Reading a nanobody interface with a HicA-related protein

The target is a HicA-related toxin-antitoxin protein from Hyphomicrobiales, possibly a single domain of it, and the binder is a nanobody of 120 residues.

Target sequence: MPLPGEDAGAPVPMSSKRLEKMRTNPRNDWTIEDIVKVCRDLGMNCHRPSSGSHYTVSSGFLVGALTVPYKRPIKPVYIRQLVSLADAHVRASSGGAGE

Starting nanobody: QVQLQESGGGLVQPGGSLRLSCAASGSISRNNVMGWYRQTPGNQRELVATISSGGNIYYADSLKGRFTISRENAENTVYLQMNSLKPEDTAIYYCKYSTTKRWRVGPTYWGQGTQVTVSS

Modelled complex:
């Protein structure tokens, strides 16, 4: 185990208090603006198409994307999927140290 | 097994430009992420930019839009266009390759590095 405060070449992961609230309560009254704020805090891509009723969320460290309808409230299934993607994003951004 | 070959480094004056290339060969996965990191003596490697085989991109905030990452999937090659270079960009630039599946990151491979020196 590395000593506290030492990092073997991986960036320090960003964090989001909002993401942790989403993890514990995906049924809360979450909005697309909450998702945008989580993406901004973590450095994930969040893109609104010029037309349509959804946002696309992705990570530059991963292949693929999550499509989220933006009708309020955001259904819990999409909140849980966002949490899963965000967790993978954070792991991938720090993964250089783990190998 | 994956091998990475960087090229395009060198000596350039402040304000100049360089284009780094990294070609991946070997057992290349369809779903992968390639990117660039840099390192100065006595410091940890610093993320510069990444790009997935699907086109998802990430840039470190410190670059202020001076660098552009791109890739050619048919050639398994990633590029870093570096413009408006500053002395603080002087570093060894390393190419990184990782596989990914269902949002899991697999084994990571690093190139040997290419030196970029920005000096008058």
């Amino acid at each position: 185990m590395p000593l506290p405060g030492e990092d073997a070449g991986a960036p320090v992961p960003m964090s989001s208090k909002r993401l942790e609230k989403m993890r514990t309560n995906p049924r809360n009254d979450w909005t697309i603006e909450d998702i945008v704020k989580v993406c901004r805090d973590l450095g994930m891509n969040c893109h609104r198409p010029s037309s349509g009723s959804h946002y696309t969320v992705s990570s530059g460290f991963l292949v693929g994307a999550l499509t989220v309808p933006y009708k309020r409230p955001i259904k819990p299934v999409y909140i849980r999927q966002l949490v899963s993607l965000a967790d993978a994003h954070v792991r991938a951004s720090s993964g250089g140290a783990g190998e | 097994q994956v091998q990475l070959q960087e090229s395009g480094g060198g000596l350039v004056q402040p304000g100049g430009s360089l284009r780094l290339s990294c070609a991946a060969s070997g057992s290349i996965s369809r779903n992968n992420v390639m990117g660039w990191y840099r390192q100065t003596p006595g410091n940890q490697r610093e993320l510069v930019a990444t790009i997935s085989s699907g086109g998802n991109i990430y840039y470190a905030d410190s670059l202020k839009g001076r660098f552009t990452i791109s890739r050619e999937n048919a050639e398994n090659t990633v590029y870093l266009q570096m413009n408006s270079l500053k002395p603080e960009d002087t570093a060894i630039y390393y190419c990184k390759y990782s596989t990914t599946k269902r949002w899991r990151v697999g084994p990571t491979y690093w190139g040997q590095g290419t030196q970029v020196t920005v000096s008058s």

The site centres on a target loop running from Ser59 to Ala65, with hydrophobic Phe61, Leu62 and Val63 in its middle, and extends to a helix bearing Ser84, Leu85 and Ala92. Numbering is sequential along each chain and follows no antibody scheme. All structures and effects here come from computation, not from experiment.

Each variant carries one or two substitutions in the nanobody and is compared with the reference, the best design so far.

Q: Could you say whether, after Y58V in CDR2, the nanobody is predicted to attach better than before?

A: No, it is predicted to attach less well. The binder's Tyr58 lies against the target's Gly43, Gly60 and Phe61, whereas the valine variant has no reliable modelled position. Valine is probably too short to cover the surface that the ring spans. The starting design remains the reference.

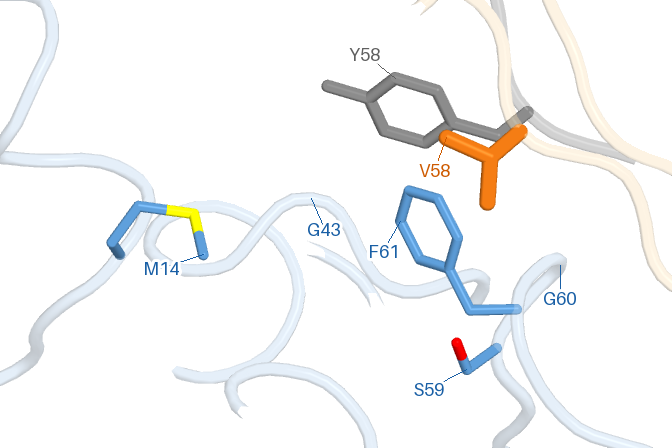
Y58V near the target's Gly43, Gly60 and Phe61, with the old side chain gray, the new one orange and target residues blue. Here and below, any dashes link polar atoms that lie close in one sampled model; the text counts only contacts that most of the models share.

Q: Is the W103V variant, altered in CDR3, expected to bind less well than the reference?

A: Yes, less well. The binder's Trp103 bridges Leu62 in the target's loop and Ser84 and Leu85 in its helix. With valine the complex cannot be modelled with confidence, plausibly because a small side chain cannot reach both. Tryptophan stays.

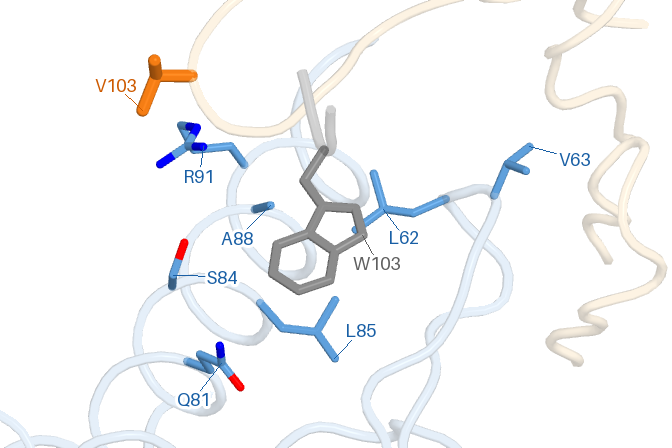
W103V laid onto the earlier design's pose, near the target's Leu62, Ser84 and Leu85.

Q: Does T50M, in CDR2, enhance predicted binding?

A: No, predicted binding is about the same. The binder's Thr50 hydrogen-bonds to the target's Gly60 backbone and rests on Phe61. Methionine gives up that bond, keeps Phe61 and reaches the target's Ser93 as the nanobody shifts. The binder's Tyr37 picks up the target's Ser94 and Gly95, while some contacts with the central loop disappear. Gains and losses seem to cancel, and threonine is kept.

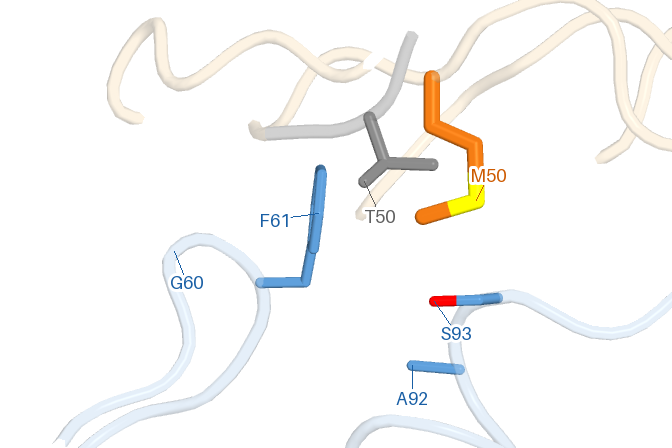
T50M with the target's Gly60, Phe61, Ala92 and Ser93.

Q: With T100S and T108S together in CDR3, is the nanobody predicted to attach better?

A: Yes, it is predicted to attach better. Like the threonine before it, the binder's Ser100 touches the target's Val63, but it also hydrogen-bonds to that residue's backbone. Position 108 goes from no steady contact to grazing the target's Glu99. Losing a methyl group may let the hydroxyl at 100 approach the loop, though the pair cannot tell us which substitution helps. Both enter the reference.

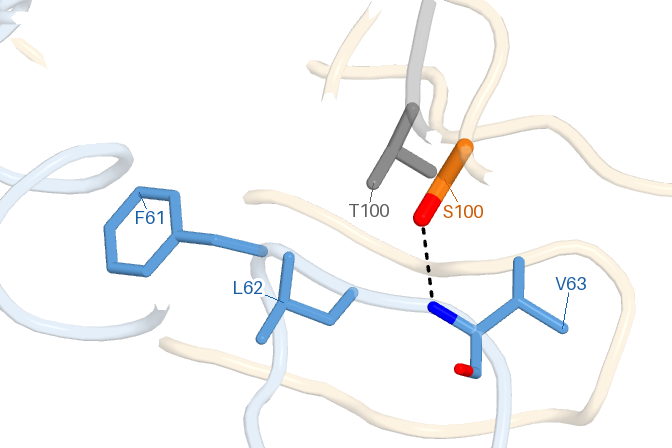
T100S beside the target's Phe61, Leu62 and Val63.

Q: Is the S52W variant, altered in CDR2, expected to bind less well than the reference?

A: Yes, much less well. The binder's Ser52 sits against the target's Val63, and with tryptophan no dependable arrangement emerges. A space that suits serine probably cannot take a double ring. Serine stays.

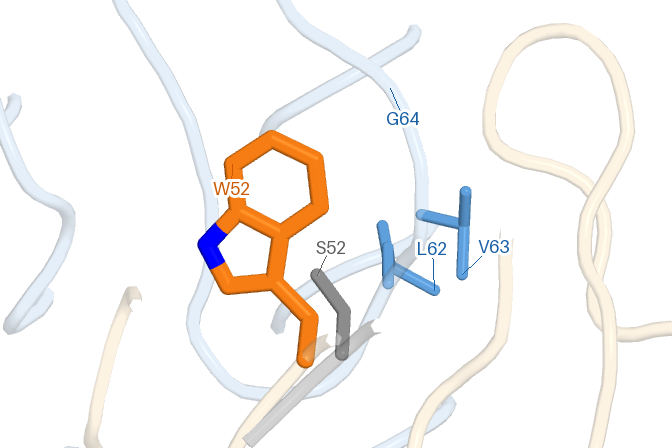
S52W near the target's Leu62, Val63 and Gly64.

Q: Does S108N enhance predicted binding?

A: No, the prediction is essentially unaltered. The binder's Ser108 only brushes the target's Glu99, and asparagine brushes Glu99 and Gly95. Such faint contacts with the target's tail probably count for little, and the reference keeps serine.

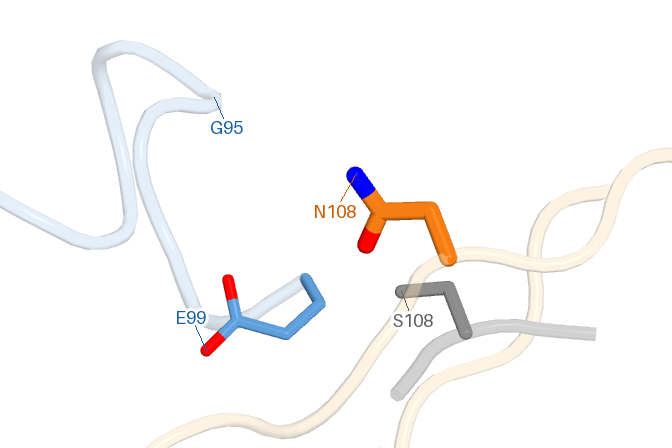
S108N with the target's Gly95 and Glu99.

Q: Could you say whether N31V in CDR1, together with I57Q in CDR2, improves predicted attachment?

A: No, predicted attachment is weaker. In the reference, the binder's Asn31 touches the target's Val63, and the backbone of its Ile57 hydrogen-bonds to the target's Asn45. The variant cannot be placed with confidence. Glutamine could make the same backbone bond, so the contacts offer no clear explanation, and neither substitution can be singled out. Both are dropped.

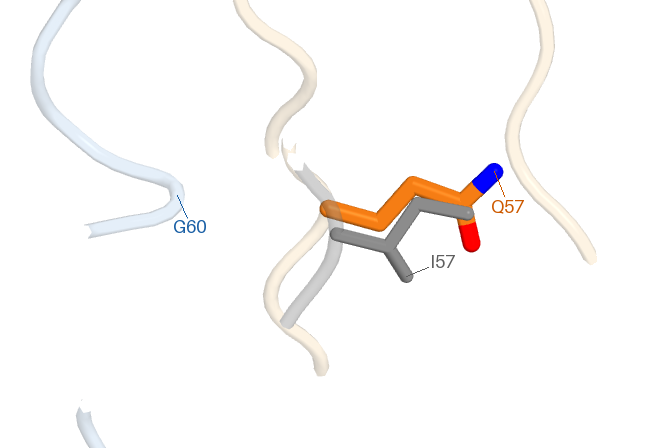
I57Q near the target's Gly60.

Q: Is the W103Y variant expected to bind less well than the reference?

A: Yes, less well. The binder's Trp103 here touches the target's Leu62, Leu66, Ser84 and Leu85. Tyrosine keeps Ser84 and Leu85 and adds Gln81, but loses Leu62 and Leu66. The nanobody shifts, its Arg102 bonding to the target's Ala65 backbone and its Tyr58 leaving Gly43. Taken with valine, this suggests that the position needs tryptophan's broad surface, which is retained.

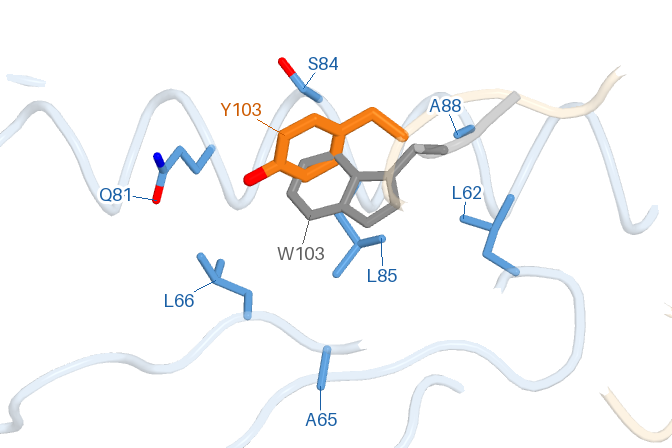
W103Y among the target's Leu62, Leu66, Gln81, Ser84 and Leu85.

Q: Does T50D enhance predicted binding?

A: No, it sharply reduces predicted binding. The binder's Thr50 engages the target's Gly60 backbone and Phe61, while the aspartate variant finds no convincing placement. Since uncharged methionine is tolerated, the likely cost is burying a negative charge beside an aromatic ring and backbone oxygens. Threonine stays.

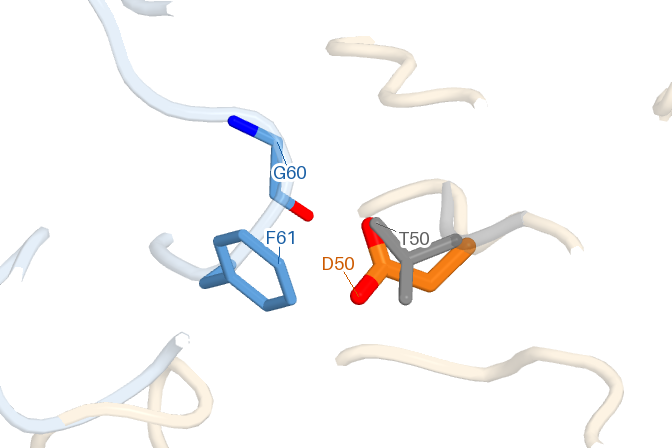
T50D laid onto the earlier design's pose, beside the target's Gly60 and Phe61.

Q: After S52I and Y58L together, is the nanobody predicted to attach better than before?

A: No, it is predicted to attach less well. Position 52 trades the target's Val63 for Phe61, and position 58 keeps Phe61 but loses Gly43. As the nanobody moves, its Ser100 gains a bond to the target's Phe61 backbone, but its Val33 leaves Leu62 and its Asn56 leaves Ser59. Either substitution could be loosening the hold on the loop, and neither is kept.

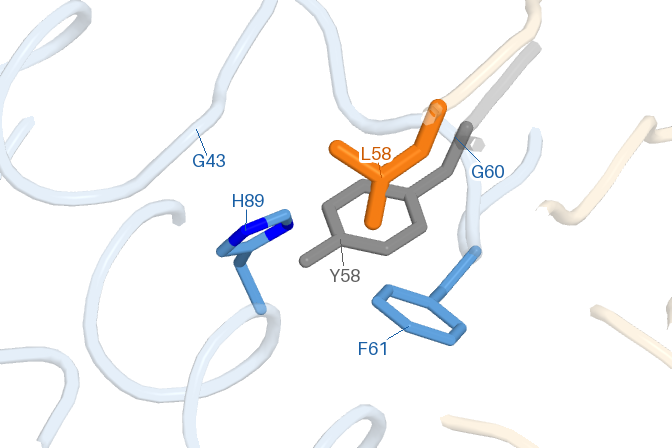
Y58L with the target's Gly43, Gly60, Phe61 and His89.

Q: Is the S98R variant, altered in CDR3, expected to bind less well than the reference?

A: No, it is expected to bind better. The binder's Ser98 has no steady partner, whereas arginine hydrogen-bonds to the backbone of the target's Ala92. Its length and hydrogen-bond donors probably suit the exposed carbonyls near the end of a helix. S98R joins the reference.

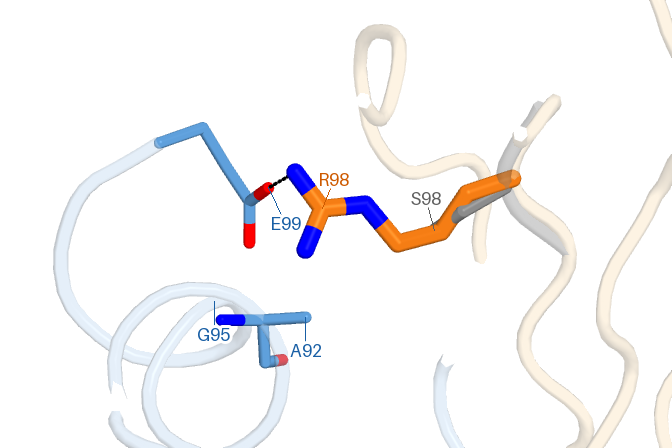
S98R, with the old binder laid onto the new pose, near the target's Ala92, Gly95 and Glu99.

Q: Does V33Q, in CDR1, enhance predicted binding?

A: No, predicted binding falls steeply. The binder's Val33 nestles against the target's Phe61 and Leu62, and glutamine keeps only Phe61. The binder's Ser100 also stops packing against the target's Val63, although its Trp103 gains Ala88. A longer, polar side chain appears to fit this hydrophobic patch poorly, so valine stays.

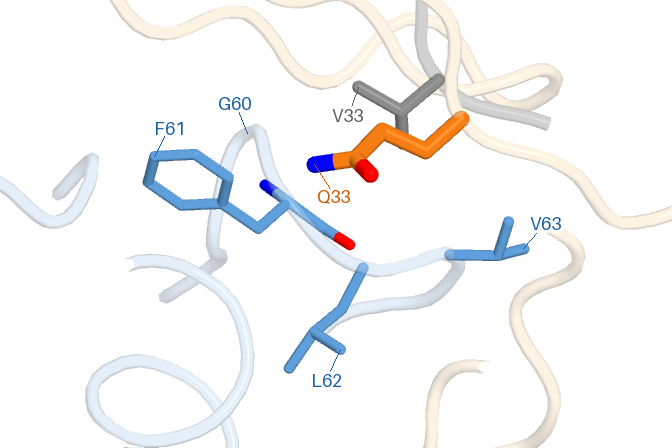
V33Q beside the target's Phe61, Leu62 and Val63.

Q: Could you say whether S100F makes the modelled attachment stronger?

A: No, the modelled attachment is far weaker. The binder's Ser100 touches the target's Val63 and bonds to its backbone, while the phenylalanine variant yields no trustworthy complex. The ring has no hydroxyl to offer and probably crowds the loop. Serine remains.

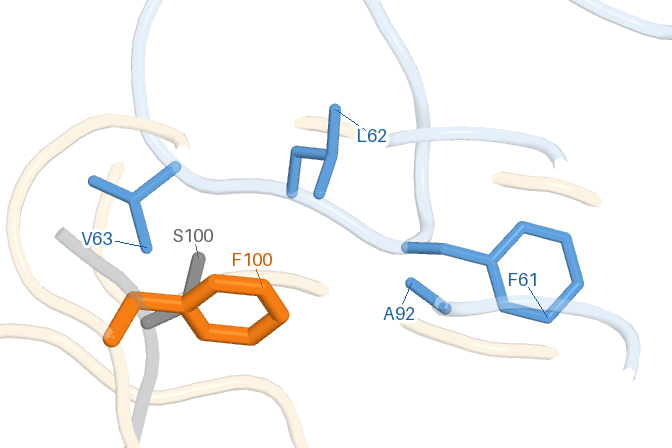
S100F near the target's Phe61, Leu62, Val63 and Ala92.

Q: Is the N56Y variant, altered in CDR2, expected to bind less well than the reference?

A: Yes, by a wide margin. The binder's Asn56 hydrogen-bonds to the target's backbone at Ser59, Leu62 and Gly64. Tyrosine lies against the target's Ser58, Gly64 and Ala65 without making those bonds. A compact amide can both donate and accept within the bend of a loop, and a ring's packing seems a poor replacement. Asparagine stays.

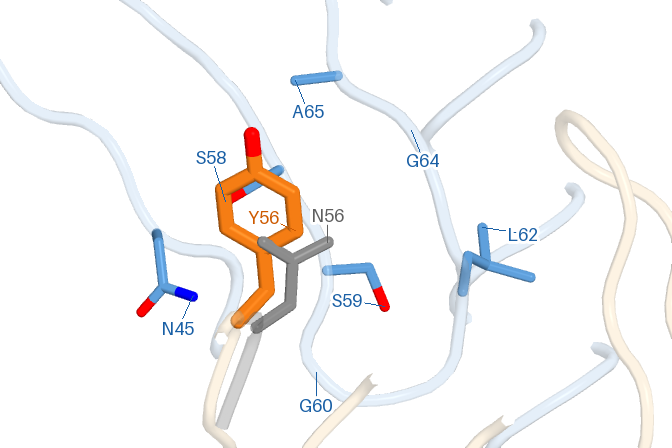
N56Y with the target's Ser58, Ser59, Leu62, Gly64 and Ala65.

Q: Does G54D, in CDR2, enhance predicted binding?

A: Yes, it enhances predicted binding. The binder's Gly54 makes no lasting contact, but aspartate touches the target's Val63 and hydrogen-bonds to the Gly64 backbone. The binder's Asn56 also gains a bond to the target's Ser58. A short carboxylate can accept a bond from a backbone NH, which probably helps secure this side of the loop. G54D is carried forward.

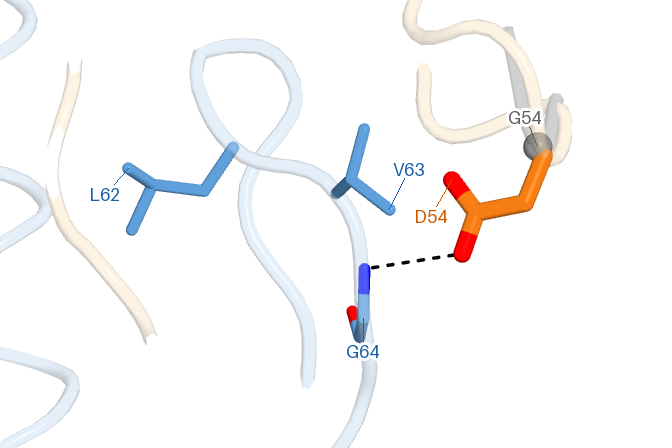
G54D beside the target's Leu62, Val63 and Gly64.

Q: With N31R and Y58W together, is the nanobody predicted to attach better?

A: No, it is predicted to attach less well. Arginine at 31 touches the target's Val63, as asparagine does. Tryptophan at 58 keeps the target's Phe61 but loses tyrosine's contacts with Val12 and Gly43. The binder's Arg98 and Trp103 gain the target's Phe61 backbone and Leu66 respectively, while its Asn56 loses the bond to Ser58. The lost contacts may explain the decline, but neither substitution is isolated. Both are dropped.

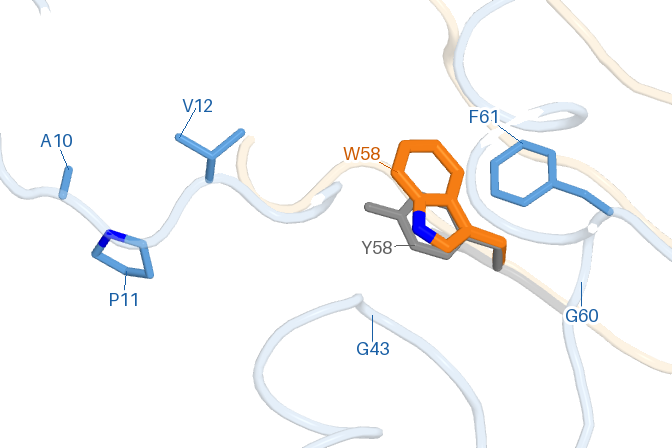
Y58W with the target's Val12, Gly43, Gly60 and Phe61.

Q: Is the T50G variant expected to bind less well than the reference?

A: Yes, far less well. Glycine only skims the target's Gly60, losing threonine's hydrogen bond and its contact with Phe61. The binder's Tyr58 exchanges the target's Val12 for Gly60, and its Arg98 gains a bond to the Phe61 backbone. With methionine and aspartate in mind, position 50 seems to need an uncharged side chain that covers the target's Phe61. Threonine stays.

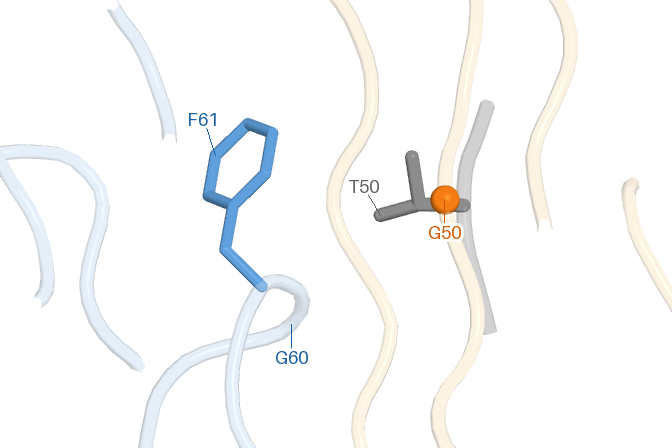
T50G beside the target's Gly60 and Phe61.

The best design overall carries G54D, S98R, T100S and T108S. It is predicted to bind far better than the start, with a confidently modelled interface.

Final nanobody: QVQLQESGGGLVQPGGSLRLSCAASGSISRNNVMGWYRQTPGNQRELVATISSDGNIYYADSLKGRFTISRENAENTVYLQMNSLKPEDTAIYYCKYRTSKRWRVGPSYWGQGTQVTVSS

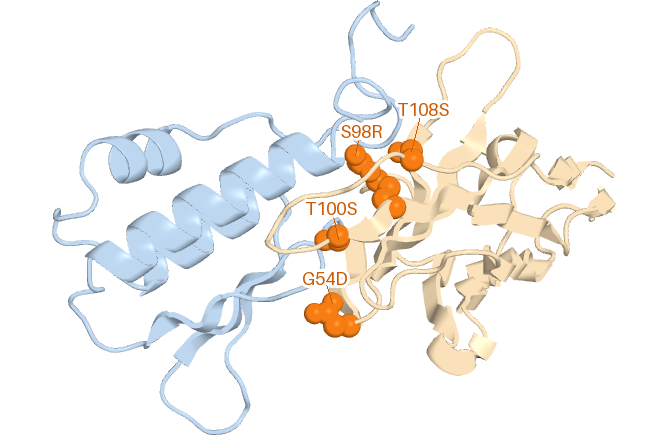
The final complex, with the target pale blue, the binder pale orange and side chains that differ from the start as orange spheres.

The predictions favor a binder that both covers the hydrophobic side chains of the target's central loop and hydrogen-bonds to its backbone. Around the target's Phe61 and Leu62, they favor compact, nonpolar Val33, uncharged Thr50 and the ring of Tyr58. Around the target's Val63 and Gly64, they favor small Ser52 and the short hydrogen-bonding side chains of Asp54, Asn56 and Ser100. Against the target's helix, they favor broad Trp103 and an Arg98 long enough to reach Ala92, while position 108 appears to matter little.

The predictions argue against bulky rings at binder positions 52, 56 and 100, glutamine at 33, a negative charge or a missing side chain at 50, and smaller replacements at 58 and 103.